# Design review: a nanobody against ribosomal-protein-alanine N-acetyltransferase

The target is ribosomal-protein-alanine N-acetyltransferase from Chamaesiphon.

Target sequence: MGLDVTVNSISVEEIDSIVILDRLCFGGLWSIDSYRRELTNENSHFIGVSIDKTFAPDTAGIIGFGCFWAILDEAHITLLGIHPQYQRQGLGQLLLSALIDKARSIEMARATLEVRDSNHGAIQLYEKNGFQTVGRRKKYYQDTGEDGIIMWRGGLQDPNFRHIVV

Starting nanobody, numbered sequentially rather than by an antibody scheme: DVQLVESGGGLVQPGGSLRLSCAASGFTFNIIVMGWFRQAPGKEREFIGAIFWDFGIPWYAYSEKGRFTISRDNSKNTLYLQMNSLRPEDTAVYYCAAWVRRGREGGLAEYWGQGTLVTVSS

Here is the predicted structure of the unmutated complex.
Amino acid sequence: MGLDVTVNSISVEEIDSIVILDRLCFGGLWSIDSYRRELTNENSHFIGVSIDKTFAPDTAGIIGFGCFWAILDEAHITLLGIHPQYQRQGLGQLLLSALIDKARSIEMARATLEVRDSNHGAIQLYEKNGFQTVGRRKKYYQDTGEDGIIMWRGGLQDPNFRHIVV
Amino acid sequence: DVQLVESGGGLVQPGGSLRLSCAASGFTFNIIVMGWFRQAPGKEREFIGAIFWDFGIPWYAYSEKGRFTISRDNSKNTLYLQMNSLRPEDTAVYYCAAWVRRGREGGLAEYWGQGTLVTVSS
């Protein structure tokens, strides 16, 4: 019997699970106060991927999440992370598709994001989903001295929109 | 200490041109989008257009085709609005706005300038 995976918006009541996932996925990128502000900001949109909470009780079943900012008609993806023990099972694709679906539902025309140039797996995922590299900022990430890759996708409101699946 | 300061407003005859500037200070690497808005007396604030800061590629409200051009100068942290073929209905207070990534803690911050008045006399 396989695990049923669900996709839902995340609310501020789930903040403790999100803080745990932030530490697991990103090493503690945002403080709990920052997450509280973002989870109550009407222009920040959080999507989570969940399984039955008995299999991931420390995060109440949430095993991945992502967020974007709605800025005018652009969705700026800020976070996308999957619990390390559930990676490489297609959940990143599922979460990205759900973020794009949310962006479409609130009439966003384009999506953009920033990614480390060394993160080839993430870059490949984004390229598979119609994102293109449109810029590079030298030594953008201060902790490693890495370049930041800026990727962009349009066409979110095309009448014939469909997710690009390979 | 983020600050946006508009300049370049004033009186202009119909058919004339103006170039507005918006100088941004207190941040450099965290600007995501900057944009221009206007508010005519007795009307709601109206979107003109915006620019994705890293690329310098603008987009515009459907109603503003052909007369207005948005650009930016990364080295001066300055946003521009070139307005041509001005009409009396373009009379408004023009505002710039910036959407900025708030440092290491993340989060989106929105900043507005105080505005610059453009008057197009008939």

Every verdict on binding comes from scoring a predicted interface, so structures and outcomes alike are computed, not measured.

## CDR2 and CDR3 near target Leu72 and Trp30

The first variant, Ala50Ile, enlarges a CDR2 residue that only grazes target Leu72. It comes out far behind the starting design in the prediction, and the binder can no longer be placed with confidence. A branched side chain may simply not fit here.

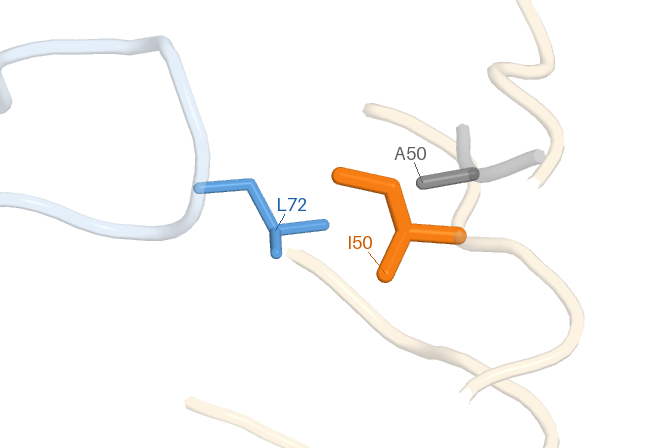
Ala50Ile beside target Leu72, with the old side chain in gray, the new one in orange and the target in blue. These views use one predicted model apiece and draw its polar contacts as dashes; some don't hold up in repeat predictions, and the text doesn't count them.

Gly106Ile adds a side chain to a CDR3 glycine in faint contact with target Trp30. The predicted effect is negative. No reliable model of the complex emerges, though the loop plausibly needs glycine's small size or backbone freedom.

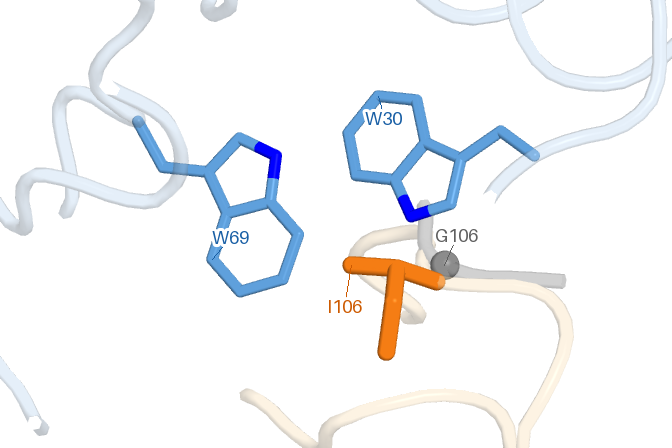
Gly106Ile with target Trp30 and Trp69.

Next door, Glu105Asp shortens a residue whose backbone hydrogen-bonds to Ser34, in a target helix. The prediction is essentially unchanged, and the mutation is not kept. Aspartate retains that bond and adds another to Ser34, apparently worth little, perhaps because it only replaces a bond to water.

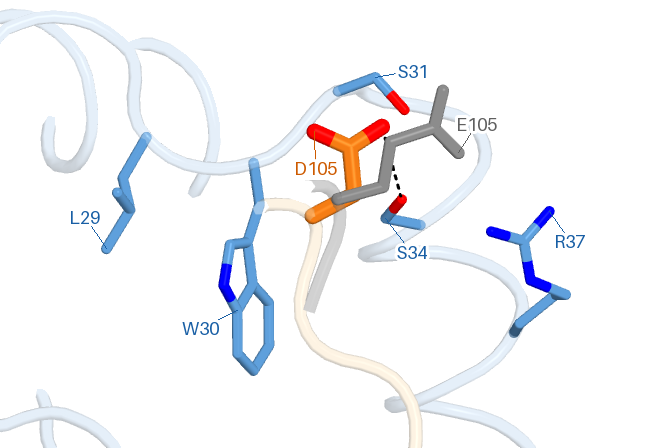
Glu105Asp with target Trp30, Ser31, Ser34 and Arg37.

Trp99Ile replaces a CDR3 ring that rests against target Ile71 and Leu72. This variant is far inferior by the score, and its binding mode is uncertain. Isoleucine is also hydrophobic, so the breadth of the tryptophan is probably what matters.

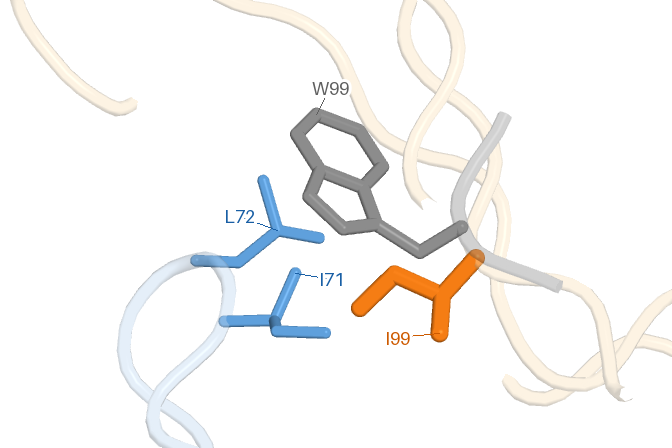
Trp99Ile with target Ile71 and Leu72.

Glu105Lys reverses the charge of the residue whose backbone bonds to target Ser34. It is predicted to impair binding, and leaves no trustworthy arrangement to inspect. Since aspartate is tolerated, the position may prefer an acid, possibly because target Arg37 is nearby.

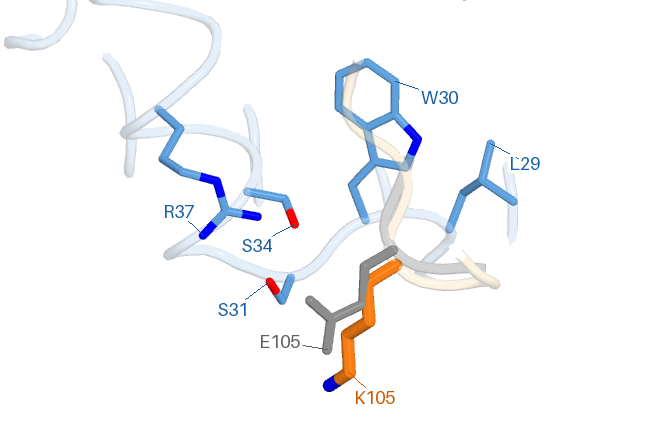
Glu105Lys with target Trp30, Ser34 and Arg37.

## CDR1 and the strand carrying target Trp69

Ile32Pro alters a CDR1 residue lying against target Trp69, Ile71 and His76. The variant falls behind in the prediction, without a dependable placement on the target. Proline may distort the loop while covering less of this largely hydrophobic patch.

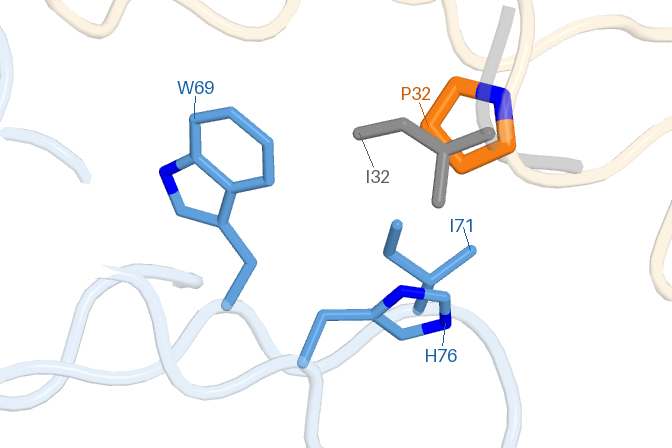
Ile32Pro with target Trp69, Ile71 and His76.

Ile32Leu moves the branch point of the same side chain, which meets those three target residues. It is superior to the starting design by the score and becomes the running best. Leucine keeps target Trp69 and Ile71 but gives up His76. The contacts alone do not explain the gain; its shape may fit with less strain.

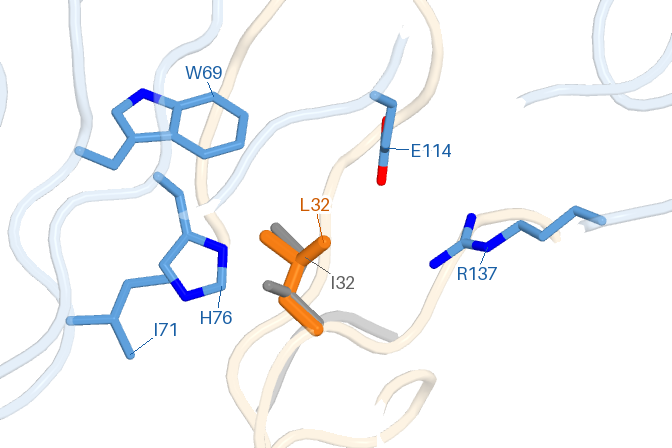
Ile32Leu with target Trp69, Ile71 and His76.

## CDR1 and CDR2 across the target's strands

Phe52Gln puts a polar amide in CDR2. The phenylalanine contacts target His76, Thr112 and Ile150 in the starting model, but in the running best it only brushes Glu74 and Trp152. The mutation is predicted to improve binding and is carried forward with Ile32Leu. Glutamine makes the same marginal contacts, so the reason is unclear; a flexible, neutral polar group may suit the vicinity of target Glu74 better than an underused ring.

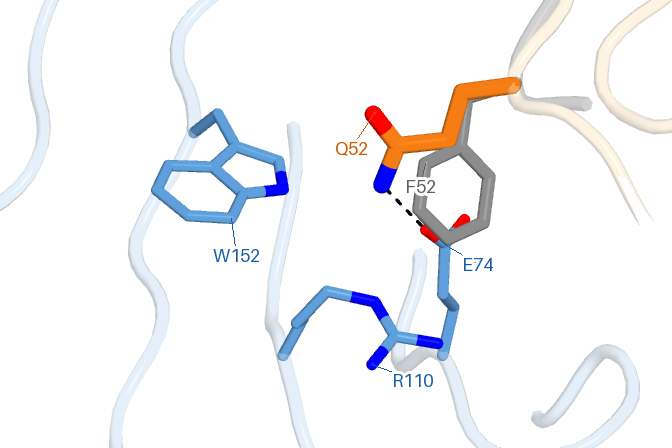
Phe52Gln with target Glu74, Arg110 and Trp152.

In CDR1, Asn30Asp places a charge on a residue that leans on target Tyr140. The variant scores level with the running best, and asparagine stays. Aspartate lies against target Arg137, forms a salt bridge with it and hydrogen-bonds to Tyr140. The cost of stripping water from the charge may cancel these gains.

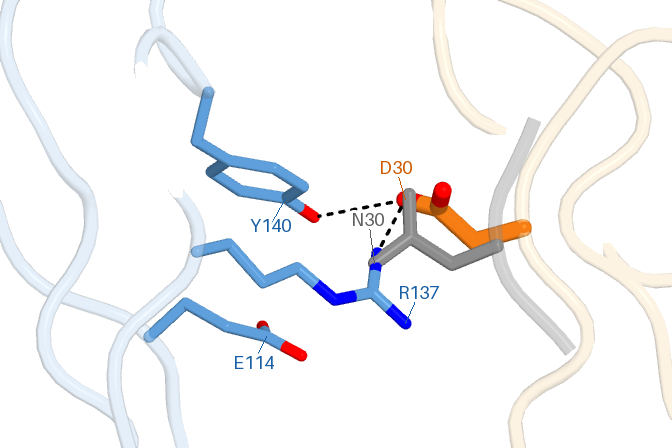
Asn30Asp with target Glu114, Arg137 and Tyr140.

Phe55Arg exchanges the CDR2 ring that covers target Val134, Ile150 and Trp152. The predicted effect is negative. Arginine still reaches Val134 and Trp152 but loses Ile150, and its charged tip is probably a poor match for this nonpolar surface.

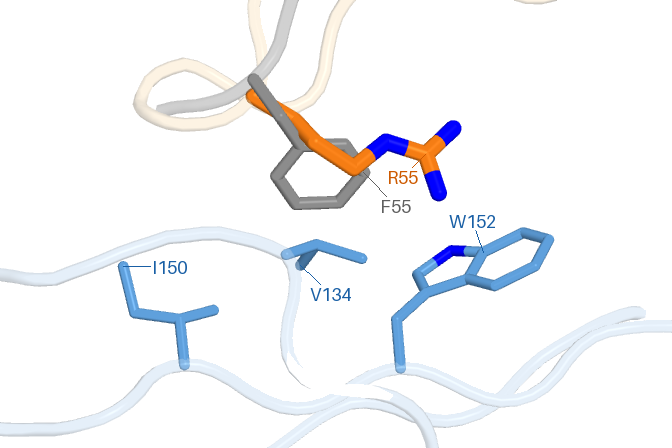
Phe55Arg with target Val134, Ile150 and Trp152.

Gln52Lys introduces a positive charge where glutamine skims target Glu74 and Trp152. By the score, it is inferior to the running best. Lysine settles against target Thr112 and forms no salt bridge with Glu74. Its charge may therefore go uncompensated, with target Arg110 also close by.

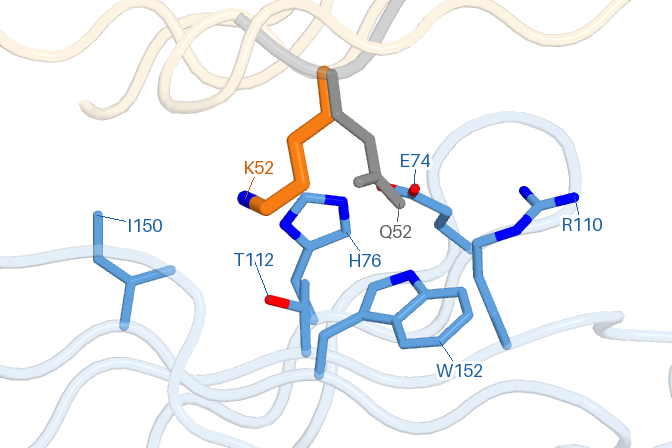
Gln52Lys with target Glu74, Arg110, Thr112 and Trp152.

Leu32Phe sets an aromatic ring where leucine meets target Trp69 and Ile71. It comes out behind in the prediction. The ring holds only Trp69, and CDR3 contacts change too. Binder Arg101 loses target Trp69 and its salt bridge to Glu114, while binder Gly107 loses a backbone hydrogen bond to target Glu38. New contacts, from binder Arg102 to target Arg37 and binder Glu105 to target Ser31, evidently do not compensate. The extra bulk likely displaces the neighboring loop.

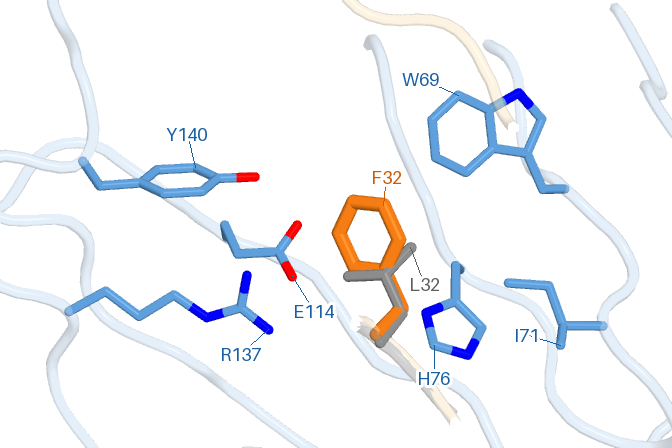
Leu32Phe with target Trp69, Ile71 and Glu114.

Trp59Met removes a CDR2 tryptophan that spans target Leu72, Glu74 and Arg110 and hydrogen-bonds to Asp73. The change is predicted to impair binding. Methionine retains only Glu74, and the salt bridge from binder Arg101 to target Glu114 also disappears. A slender chain seems unable to replace the indole's flat face and hydrogen-bond donor.

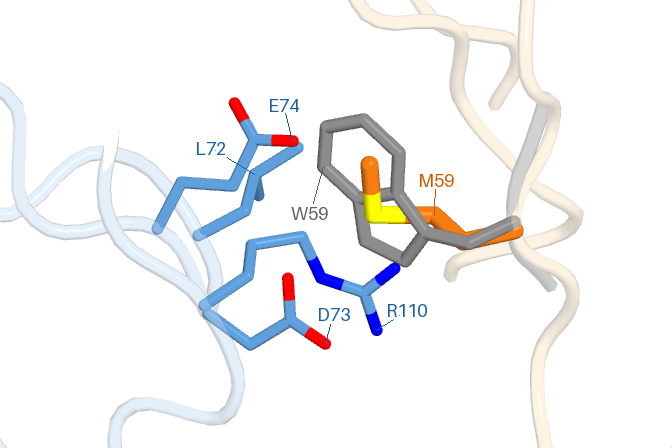
Trp59Met with target Leu72, Asp73, Glu74 and Arg110.

Val33Asn makes a CDR1 residue touching target Ile71 polar. The variant ends up behind the running best in the prediction, although asparagine keeps that contact and adds hydrogen bonds to target Glu74 and His76. Burying an amide beside a hydrophobic side chain may cost more than the bonds return.

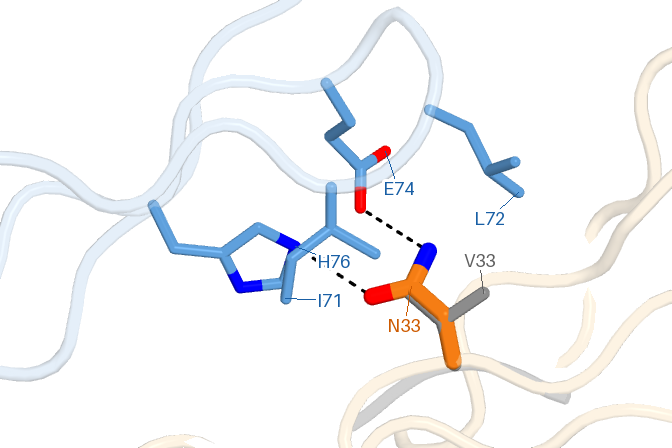
Val33Asn with target Ile71, Glu74 and His76.

Gln52Ile puts a branched hydrocarbon in place of the glutamine at the fringe of target Glu74 and Trp152. Its predicted effect is strongly negative. Isoleucine has only a glancing contact with Glu74, and binder Asp54 loses its contact with target Ile150. Branching near the backbone may shift CDR2. Of the four residues seen here, the only polar but uncharged one fares best.

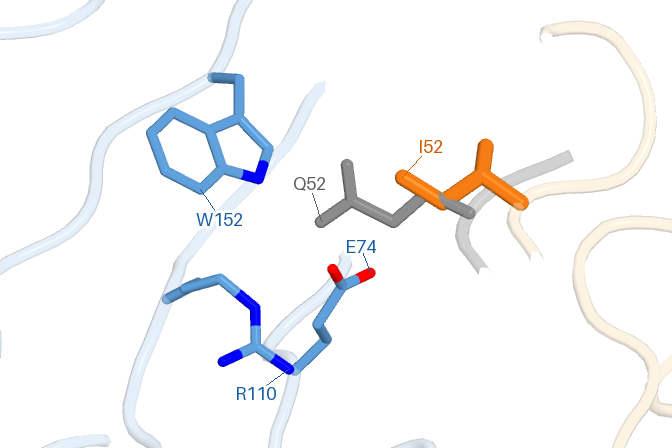
Gln52Ile with target Glu74, Arg110 and Trp152.

## CDR3 and CDR1 near target Arg137 to Tyr141

Arg104Leu changes a CDR3 residue that hydrogen-bonds through its own backbone to target Trp30, and through its side chain to the backbone of target Tyr140. The variant comes out ahead in the prediction, so this mutation joins Ile32Leu/Phe52Gln in the running best. Leucine preserves the bond to Trp30 and nestles against Tyr140 and Tyr141. Nonpolar contact with these tyrosines probably outweighs the lost hydrogen bond.

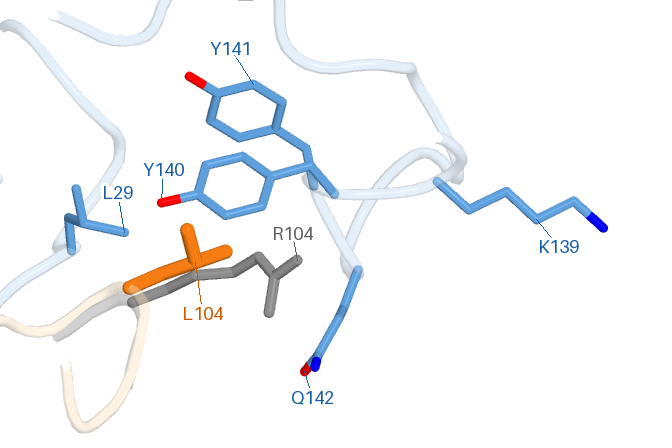
Arg104Leu with target Leu29, Tyr140 and Tyr141.

Ile31Tyr enlarges a CDR1 residue that scarcely reaches target Arg137. Predicted binding stays about the same, and isoleucine is retained. Tyrosine engages Arg137 no more closely, which suggests that this side chain lies largely outside the interface.

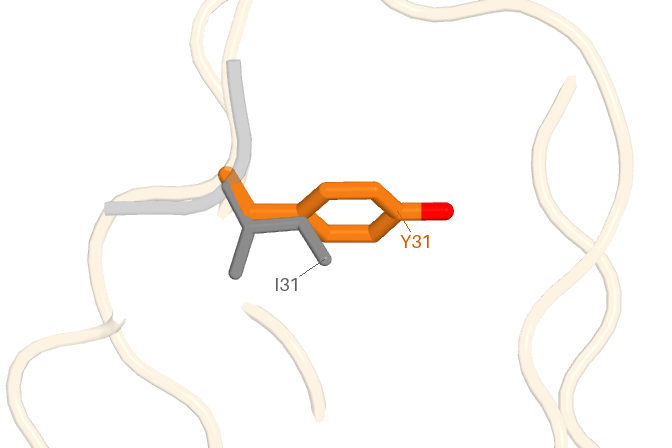
Ile31Tyr, with no target residue near enough to be drawn.

## The whole interface

The best design overall is Ile32Leu/Phe52Gln/Arg104Leu. It is far superior to the start by the score, and its interface is predicted with confidence.

Final sequence: DVQLVESGGGLVQPGGSLRLSCAASGFTFNILVMGWFRQAPGKEREFIGAIQWDFGIPWYAYSEKGRFTISRDNSKNTLYLQMNSLRPEDTAVYYCAAWVRRGLEGGLAEYWGQGTLVTVSS

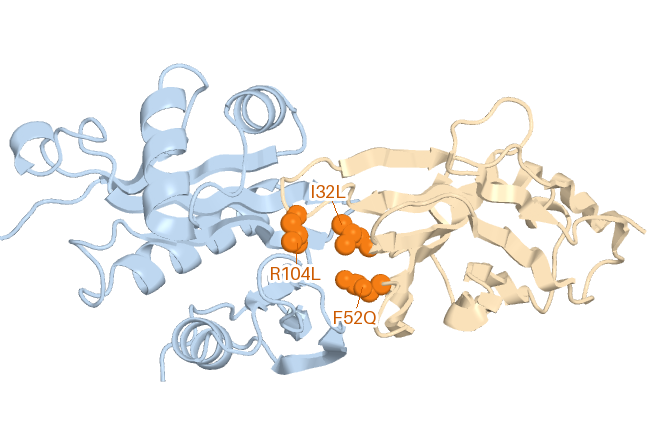
The final complex, with the target in pale blue, the binder in pale orange and the side chains of Ile32Leu/Phe52Gln/Arg104Leu as orange spheres.

The predictions favor a binder that covers target Trp69, Ile71 and Leu72 with closely fitted hydrophobic side chains, here Leu32, Val33, Phe47, Trp59, Trp99 and Leu108. They prefer leucine at binder position 32, valine over asparagine at 33, and broad rings at 59 and 99. Nonpolar partners are also favored on two further patches: binder Phe55 on target Val134, Ile150 and Trp152, and binder Leu104 on target Tyr140 and Tyr141.

Among polar positions, the predictions favor a neutral amide at binder 52 and either acid over lysine at 105. The modelled salt bridges from binder Asp54 to target Arg137 and from binder Arg101 to target Glu114 appear in both starting and final designs, though no mutation tests them directly.

They argue against bulky replacements for binder Ala50 and Gly106, proline or phenylalanine at 32, isoleucine at 52, and positive charge at 52 or 55. Added hydrogen bonds or salt bridges at binder positions 30, 33 and 105 bring no predicted gain, and are best not pursued at the expense of hydrophobic fit.